Biochemist: The target is a bacterial DUF2917 domain-containing protein: MEILLRKDEMLALDGGRCGRLVRCGEGILWITQEGDWRDYLLRRGENFQSALPGRIVITAMADCRLNLPHSVLAGNARTGHSFRLKFAG

The starting binder is a nanobody: QVQLQESGGGLVQPGGSLRLSCAASGSISSFLAMGWYRQTPGNQRELVATIHRSGYLDYADSLKGRFTISRENAENTVYLQMNSLKPEDTAIYYCKYVELISIYEISPYWGQGTQVTVSS

Modelled complex:
Amino acid sequence: MEILLRKDEMLALDGGRCGRLVRCGEGILWITQEGDWRDYLLRRGENFQSALPGRIVITAMADCRLNLPHSVLAGNARTGHSFRLKFAG
Amino acid sequence: QVQLQESGGGLVQPGGSLRLSCAASGSISSFLAMGWYRQTPGNQRELVATIHRSGYLDYADSLKGRFTISRENAENTVYLQMNSLKPEDTAIYYCKYVELISIYEISPYWGQGTQVTVSS
């Protein structure tokens, strides 16, 4: 699934199950996660993967294209994923 | 270099309140985010609350409603209002400042920490 974020827009993902993967297709992404005190800066072509349950917050440092893998989840239901877009001035 | 000065920690009884403050000073070029993390012995630092320059507020889920982060833009100071304090809130609280160097580079800074102790 490809997502477009304008500079300063944010996406919040429920953390979770193993296999959560964020791929930076274009731009630069700042990523933090509840439960991990580190900051991640993801450049074009880089990936962030986490098995931690905490919320992942992705902030676009420039206009970005990013991918979330649609179907690495086990089972038939695609539930428990949530995200929000927040537009910044 | 960014320098952080934390204050407001201390000893409080359960149900009480504290207000932490963190003032950022020094060669501040661009603000990306400021906030608070906390740490207990033997554990990693965990998010308490972060305010982003966009105005987005990111709280630890378990602390929503009891803790409120706010910021004074003109003074580069953030506050953490902690209400209804419980013994499990006992920790060292660290201010974190994230400086935006460029769209390709960020630099996080940490305060020295301020102790909050909640005991009966």

Where do they meet?

Structural biologist: On target strands bearing Met10, Trp30 and Leu41, and loops bearing Trp37, Asp39 and Arg55. Numbering is sequential along each chain, not by an antibody scheme. All structures and binding changes here are computed, not measured.

Biochemist: The first trial makes binder mutations p.Leu32Asn and p.Ala33Gly in CDR1, and p.His52Tyr and p.Ser54Asn in CDR2. Leu32, Ala33 and His52 rest on target Trp30; Ser54 grazes target Asp8.

Structural biologist: The set is predicted to stabilize the complex and becomes the parent, our running best. Tyr52 reaches target Val57 and hydrogen-bonds to target Thr32, while Asn54 bonds to the target's Asp8 backbone. Either could contribute.

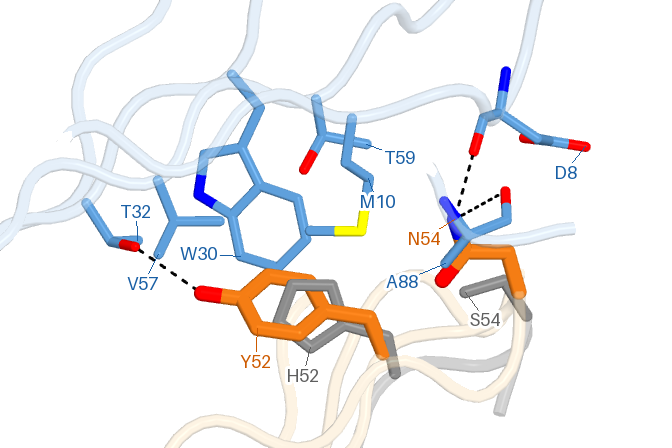
Mutations p.His52Tyr and p.Ser54Asn near target Asp8, Trp30 and Thr32, with old side chains gray, new ones orange and target residues blue. Each close-up shows one of several predicted models, with close polar atoms joined by dashes; a bond that most other predictions lack is treated as absent in the text.

Biochemist: What about p.Arg53Asn with CDR3's p.Lys96Thr, p.Tyr104Trp and p.Ile106Tyr? Arg53 and Lys96 pair with target Asp8 and Asp39; Tyr104 touches target Arg43, and Ile106 target Trp30 and Leu41.

Structural biologist: The predicted effect is strongly negative, with no reliable pose. Removing two salt-bridging cations may be responsible.

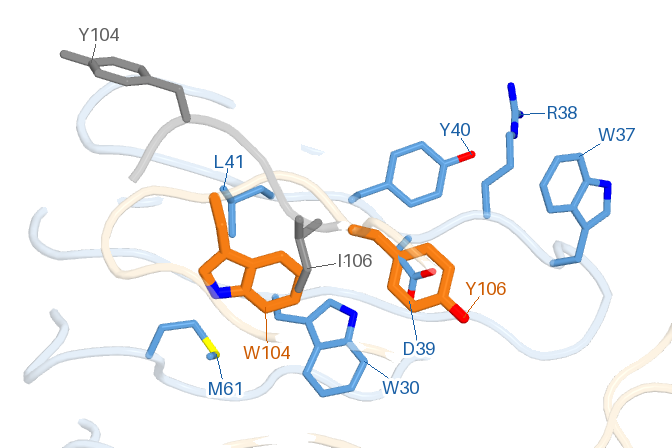
Mutations p.Tyr104Trp and p.Ile106Tyr, overlaid on the parent's pose, near target Trp30 and Leu41.

Biochemist: Next come p.Tyr52Asn, p.Tyr56Arg, p.Ser102Phe and p.Ile106Glu. Both tyrosines cover target Met10 and Val57, Ser102 skims target Leu41, and Ile106 adjoins target Asp39.

Structural biologist: These are predicted to destabilize the complex greatly, leaving its geometry uncertain. Plausibly, aromatic packing is lost and Glu106 repels the target's aspartate.

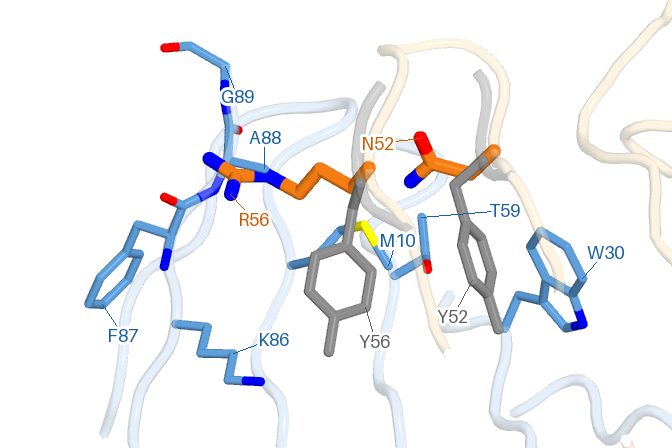
Mutations p.Tyr56Arg and p.Tyr52Asn, overlaid on the parent's pose, near target Met10 and Trp30.

Biochemist: And p.Tyr56Phe, p.Ile103Pro and p.Ile106Leu? The old residues contact target Met10, Ile28 and Trp30, respectively.

Structural biologist: The predicted effect is neutral, so the parent stays. Phe56 adds target Phe87, Pro103 loosens contact with target Ile28, and Leu106 keeps isoleucine's partners. Small changes may cancel.

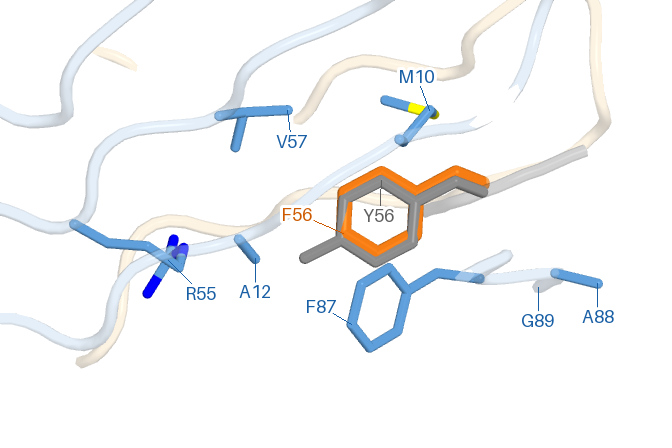
Mutation p.Tyr56Phe near target Met10, Val57 and Phe87.

Biochemist: Consider p.Tyr52Arg, p.Asp58Thr and p.Val98Trp. Tyr52 and Val98 lie against target Trp30, and Asp58 pairs with target Arg55.

Structural biologist: A large negative effect is predicted, without a trustworthy pose. Added charge and bulk may disrupt packing around the target's indole ring.

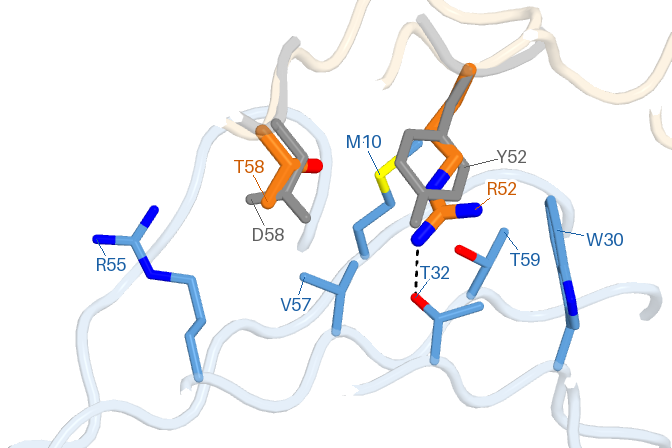
Mutations p.Tyr52Arg and p.Asp58Thr near target Trp30 and Arg55.

Biochemist: How about p.Ile28Arg, p.Arg53Lys and p.Tyr104Ser? Binder Ile28 has no lasting contact, Arg53 bridges to target Asp8 near target Lys7, and Tyr104 leans on target Arg43.

Structural biologist: This trial is predicted to stabilize the complex and becomes the parent. Lys53 keeps the bridge, packs against target Asp8 and avoids target Lys7, perhaps easing repulsion. Arg28 and Ser104 make little contact.

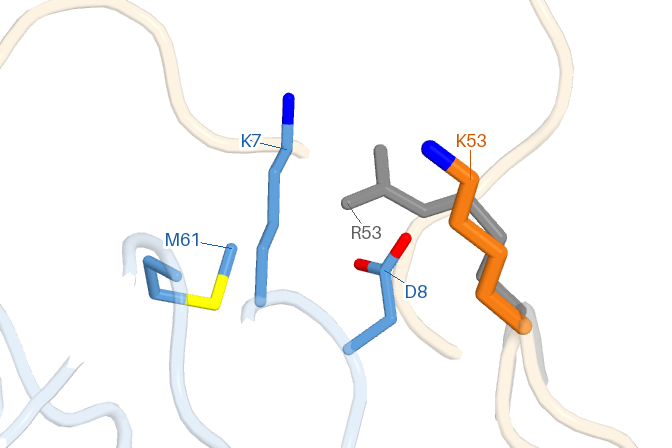
Mutation p.Arg53Lys near target Lys7 and Asp8.

Biochemist: Now p.Asn32Ile, p.Tyr52Ile, p.Tyr59Ile and p.Val98Met. Asn32, Tyr52 and Val98 surround target Trp30; Tyr59's backbone bonds to target Arg55.

Structural biologist: They are predicted to destabilize the complex severely, and no convincing pose emerges. Shape probably matters here beyond hydrophobicity alone.

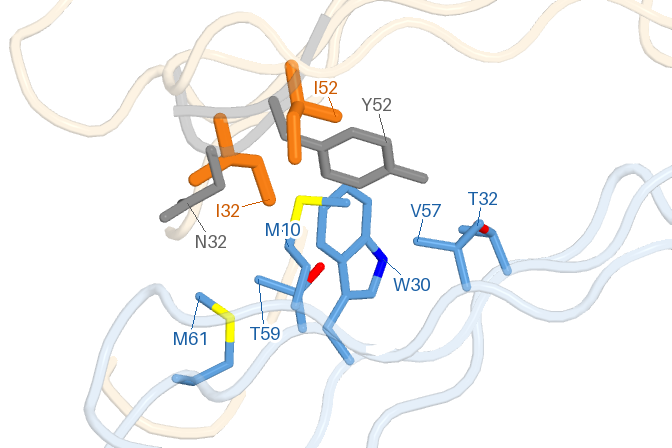
Mutations p.Tyr52Ile and p.Asn32Ile near target Trp30 and Met61.

Biochemist: Then p.Asp58Asn, p.Glu99Arg, p.Ile103Pro and p.Ile106Leu? Asp58 pairs with target Arg55, Glu99 lacks a steady partner, Ile103 touches target Ile28, and Ile106 target Trp30 and Leu41.

Structural biologist: The predicted effect is positive, and all four carry forward. Asn58 hydrogen-bonds to target Arg55, Leu106 also reaches target Asp39, and Arg99 and Pro103 touch little. Proline might stiffen CDR3, but it appeared with Leu106 in a neutral trial, so credit is unclear.

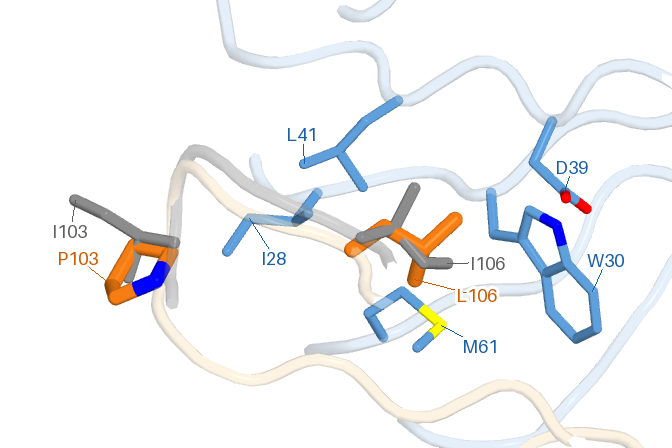
Mutations p.Ile106Leu and p.Ile103Pro near target Ile28, Asp39 and Leu41.

Biochemist: Take p.Gly33Ala, p.Asn54Ser, p.Tyr56Phe and p.Asn58Asp. Gly33 grazes target Trp30, Tyr56 covers target Met10, and the asparagines bond to target Asp8 and Arg55.

Structural biologist: The prediction is negative. Ala33 and Phe56 add packing and Asp58 restores a salt bridge, but the Asn54 bond disappears and Leu100 leaves target Leu41. The binder may sit less snugly overall.

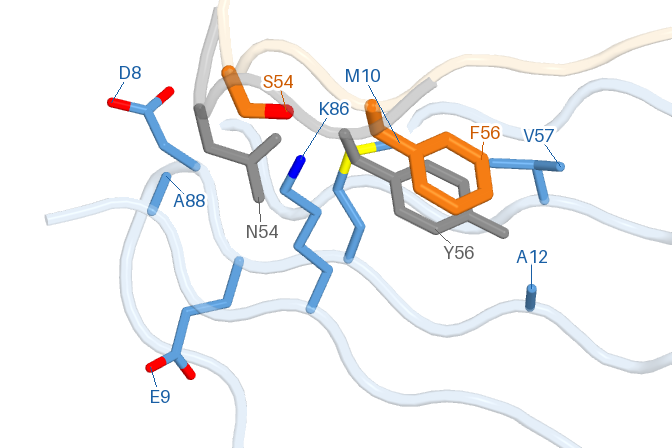
Mutations p.Tyr56Phe and p.Asn54Ser near target Asp8 and Met10.

Biochemist: What of p.Tyr59Trp, p.Leu100Val and p.Glu105Asp? Tyr59's backbone holds target Arg55, Leu100 spans target Ile28, Leu41 and Met61, and Glu105 skims that same leucine.

Structural biologist: They are predicted to destabilize the complex. Trp59 retains the bond, but Asp105 loses touch and Val100 reaches only target Met61. Valine seems too short for this hydrophobic patch.

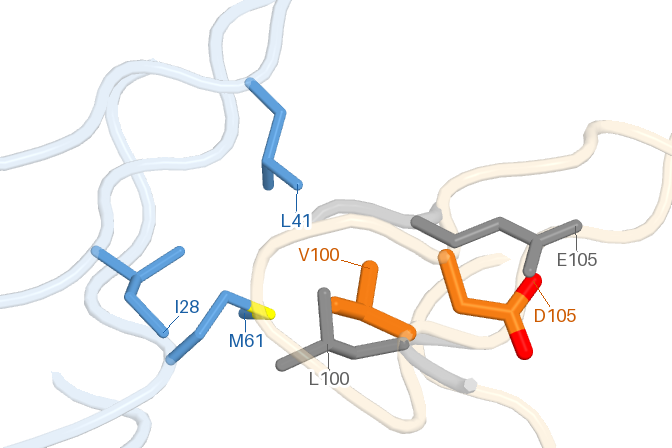
Mutations p.Leu100Val and p.Glu105Asp near target Ile28, Leu41 and Met61.

Biochemist: Next are p.Gly33Asn, p.Asn54Tyr, p.Lys96Ile and p.Leu106Glu. Gly33 borders target Trp30, Asn54 bonds to target Asp8, and Lys96 and Leu106 meet target Asp39.

Structural biologist: The predicted effect is sharply negative, with no dependable pose. Removing a cation and adding an anion beside that target aspartate is probably costly.

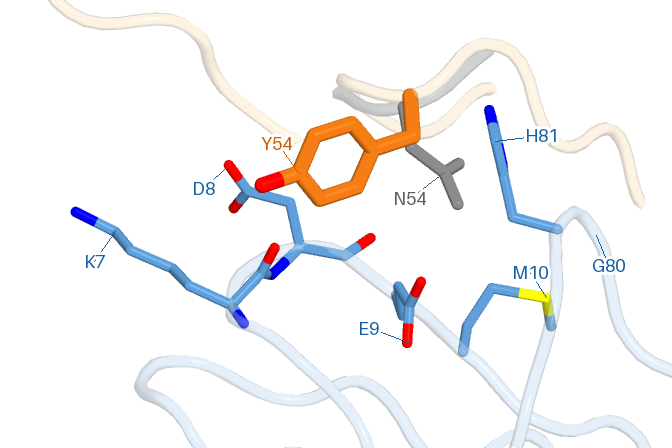
Mutation p.Asn54Tyr, overlaid on the parent's pose, near target Asp8 and Met10.

Biochemist: And p.Tyr56Arg, p.Tyr59Asn and p.Leu100Thr? The tyrosines contact target Met10 and Arg55, and Leu100 covers the hydrophobic patch.

Structural biologist: Together they are predicted to destabilize the complex substantially. Arg56 and Asn59 preserve those contacts, but Thr100 only brushes target Met61. Leaving the patch uncovered is a likely cause.

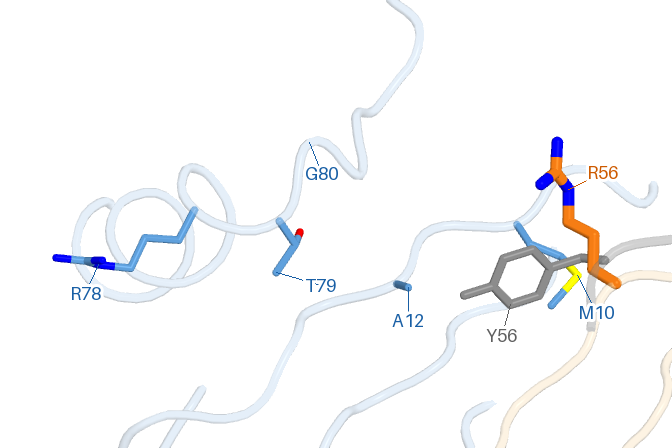
Mutation p.Tyr56Arg near target Met10 and Arg78.

Biochemist: How do p.Tyr56Ala, p.Tyr59Gln and p.Glu105Ile fare? The old residues touch target Met10, Arg55 and, lightly, Leu41.

Structural biologist: Predicted stability is essentially unchanged, and the parent stands. Ala56 meets target Ser82 instead, Gln59 loses the backbone bond, and Ile105 remains peripheral. Neither tyrosine appears indispensable.

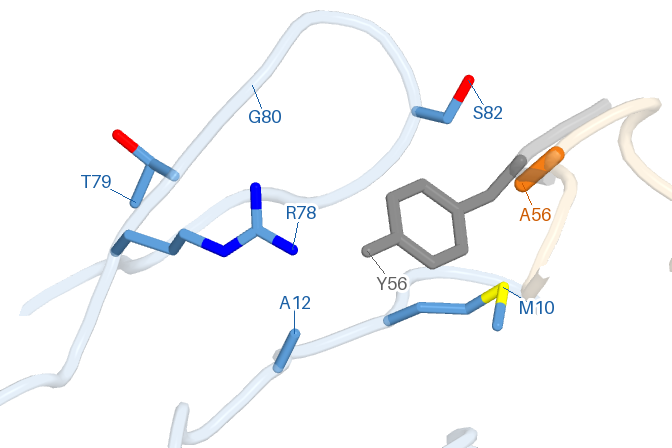
Mutation p.Tyr56Ala near target Met10 and Ser82.

Biochemist: Consider p.Gly33Ser, p.Lys53Ser, p.Asn58Asp and p.Val98Leu. Gly33 and Val98 face target Trp30, Lys53 pairs with target Asp8, and Asn58 bonds to target Arg55.

Structural biologist: The prediction turns strongly negative, and the pose is unresolved. Crowding the tryptophan or losing the lysine's bridge could explain it.

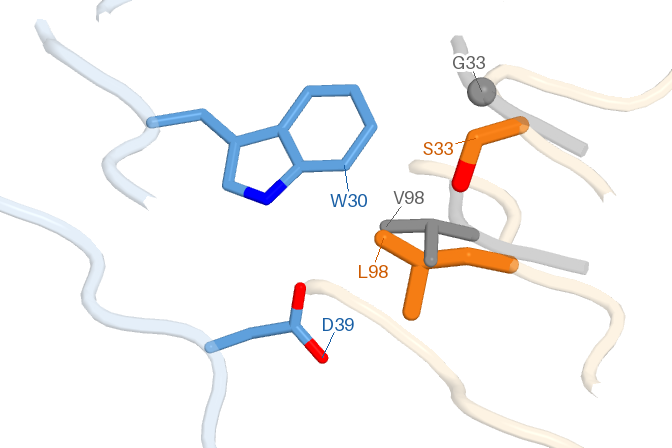
Mutations p.Val98Leu and p.Gly33Ser near target Trp30 and Asp39.

Biochemist: Now p.Tyr52Arg, p.Tyr56Pro, p.Leu100Phe and p.Glu105Asp. Tyr52 packs against target Trp30 and Tyr56 against target Met10, while Leu100 and, faintly, Glu105 touch target Leu41.

Structural biologist: This set is predicted to destabilize the complex heavily, with no credible pose. Losing Tyr52 is again suspect, though proline could also distort CDR2.

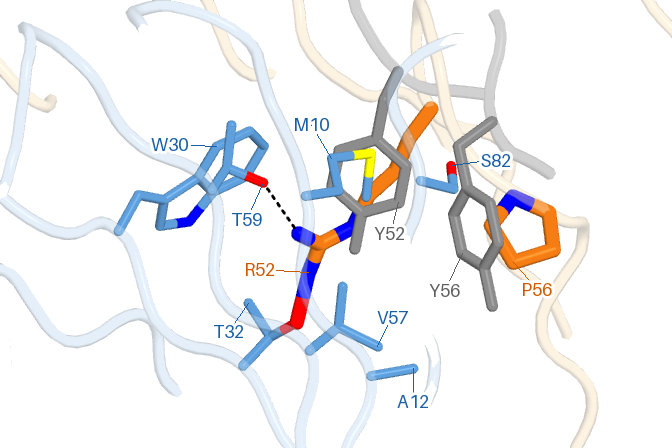
Mutations p.Tyr52Arg and p.Tyr56Pro near target Met10, Trp30 and Val57.

Biochemist: Then p.Lys53Arg, p.Asn54Ser, p.Leu100Met and p.Ser104Ala? Lys53 and Asn54 engage target Asp8, Leu100 the hydrophobic patch, and Ser104 target Arg43.

Structural biologist: The predicted effect is negligible, so none is kept. Arg53 maintains the bridge and Met100 still spans target Ile28 and Met61. Ser54 and Ala104 make only glancing contacts, suggesting that Asn54's bond is dispensable.

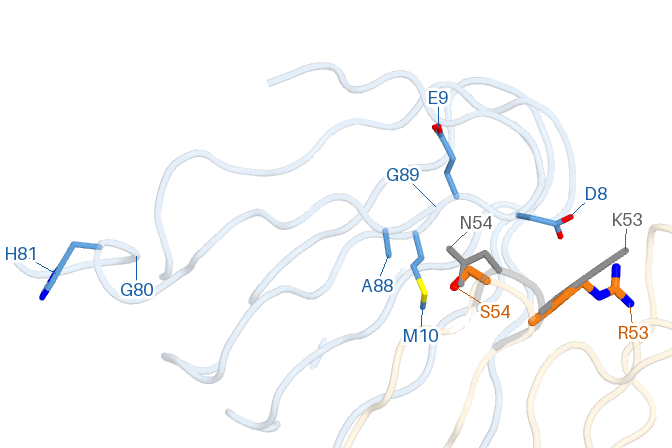
Mutations p.Asn54Ser and p.Lys53Arg near target Asp8 and Met10.

Biochemist: What about p.Asn32Leu, p.Pro103Ile and p.Leu106Ile? Asn32 touches target Trp30 and Met61, Pro103 skims target Ile28, and Leu106 meets target Trp30, Asp39 and Leu41.

Structural biologist: These reversions are predicted to destabilize the complex. Leu32 keeps the same partners, Ile103 packs against target Ile28, and Ile106 loses target Asp39. The contacts offer no clear explanation.

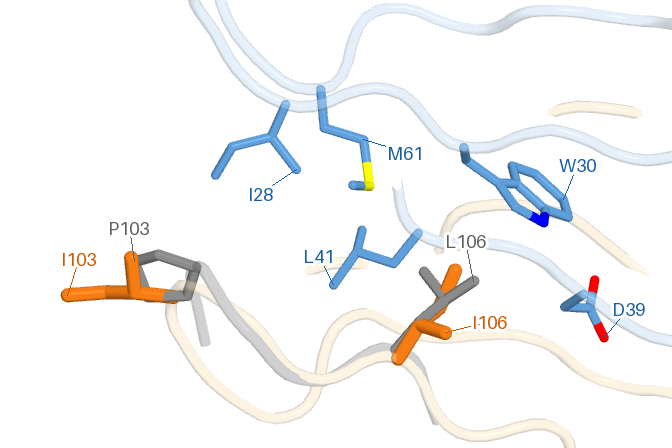
Mutations p.Leu106Ile and p.Pro103Ile near target Ile28, Asp39 and Leu41.

Biochemist: Which design comes out best?

Structural biologist: The parent combining the first, sixth and eighth trials, predicted to be far more stable than the starting complex, with a confidently modelled interface: QVQLQESGGGLVQPGGSLRLSCAASGSRSSFNGMGWYRQTPGNQRELVATIYKNGYLNYADSLKGRFTISRENAENTVYLQMNSLKPEDTAIYYCKYVRLISPSELSPYWGQGTQVTVSS

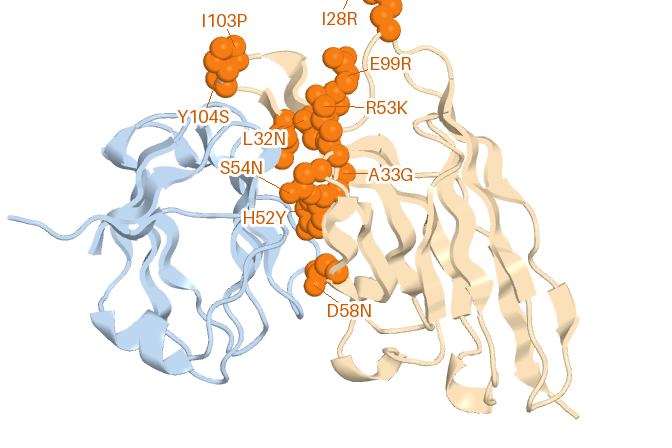
The final complex, with target pale blue, binder pale orange and side chains differing from the start as orange spheres.

Biochemist: So what does this target want?

Structural biologist: The predictions favor surrounding target Trp30 with the binder's aromatic Tyr52, compact Val98 and aliphatic Leu106, with Asn32 and Gly33 alongside. Binder position 100 suits leucine or methionine, long enough to span target Ile28 and Met61. Cations at binder positions 53 and 96 complement target Asp8 and Asp39, while the binder's Asn58 and Asp61 engage target Arg55. Binder positions 54, 56, 59 and 104 accept some substitutions.

The predictions disfavor replacing Tyr52, enlarging Val98, shortening Leu100, removing either cation or placing glutamate at 106. Because every mutation comes in a group, each preference remains an inference.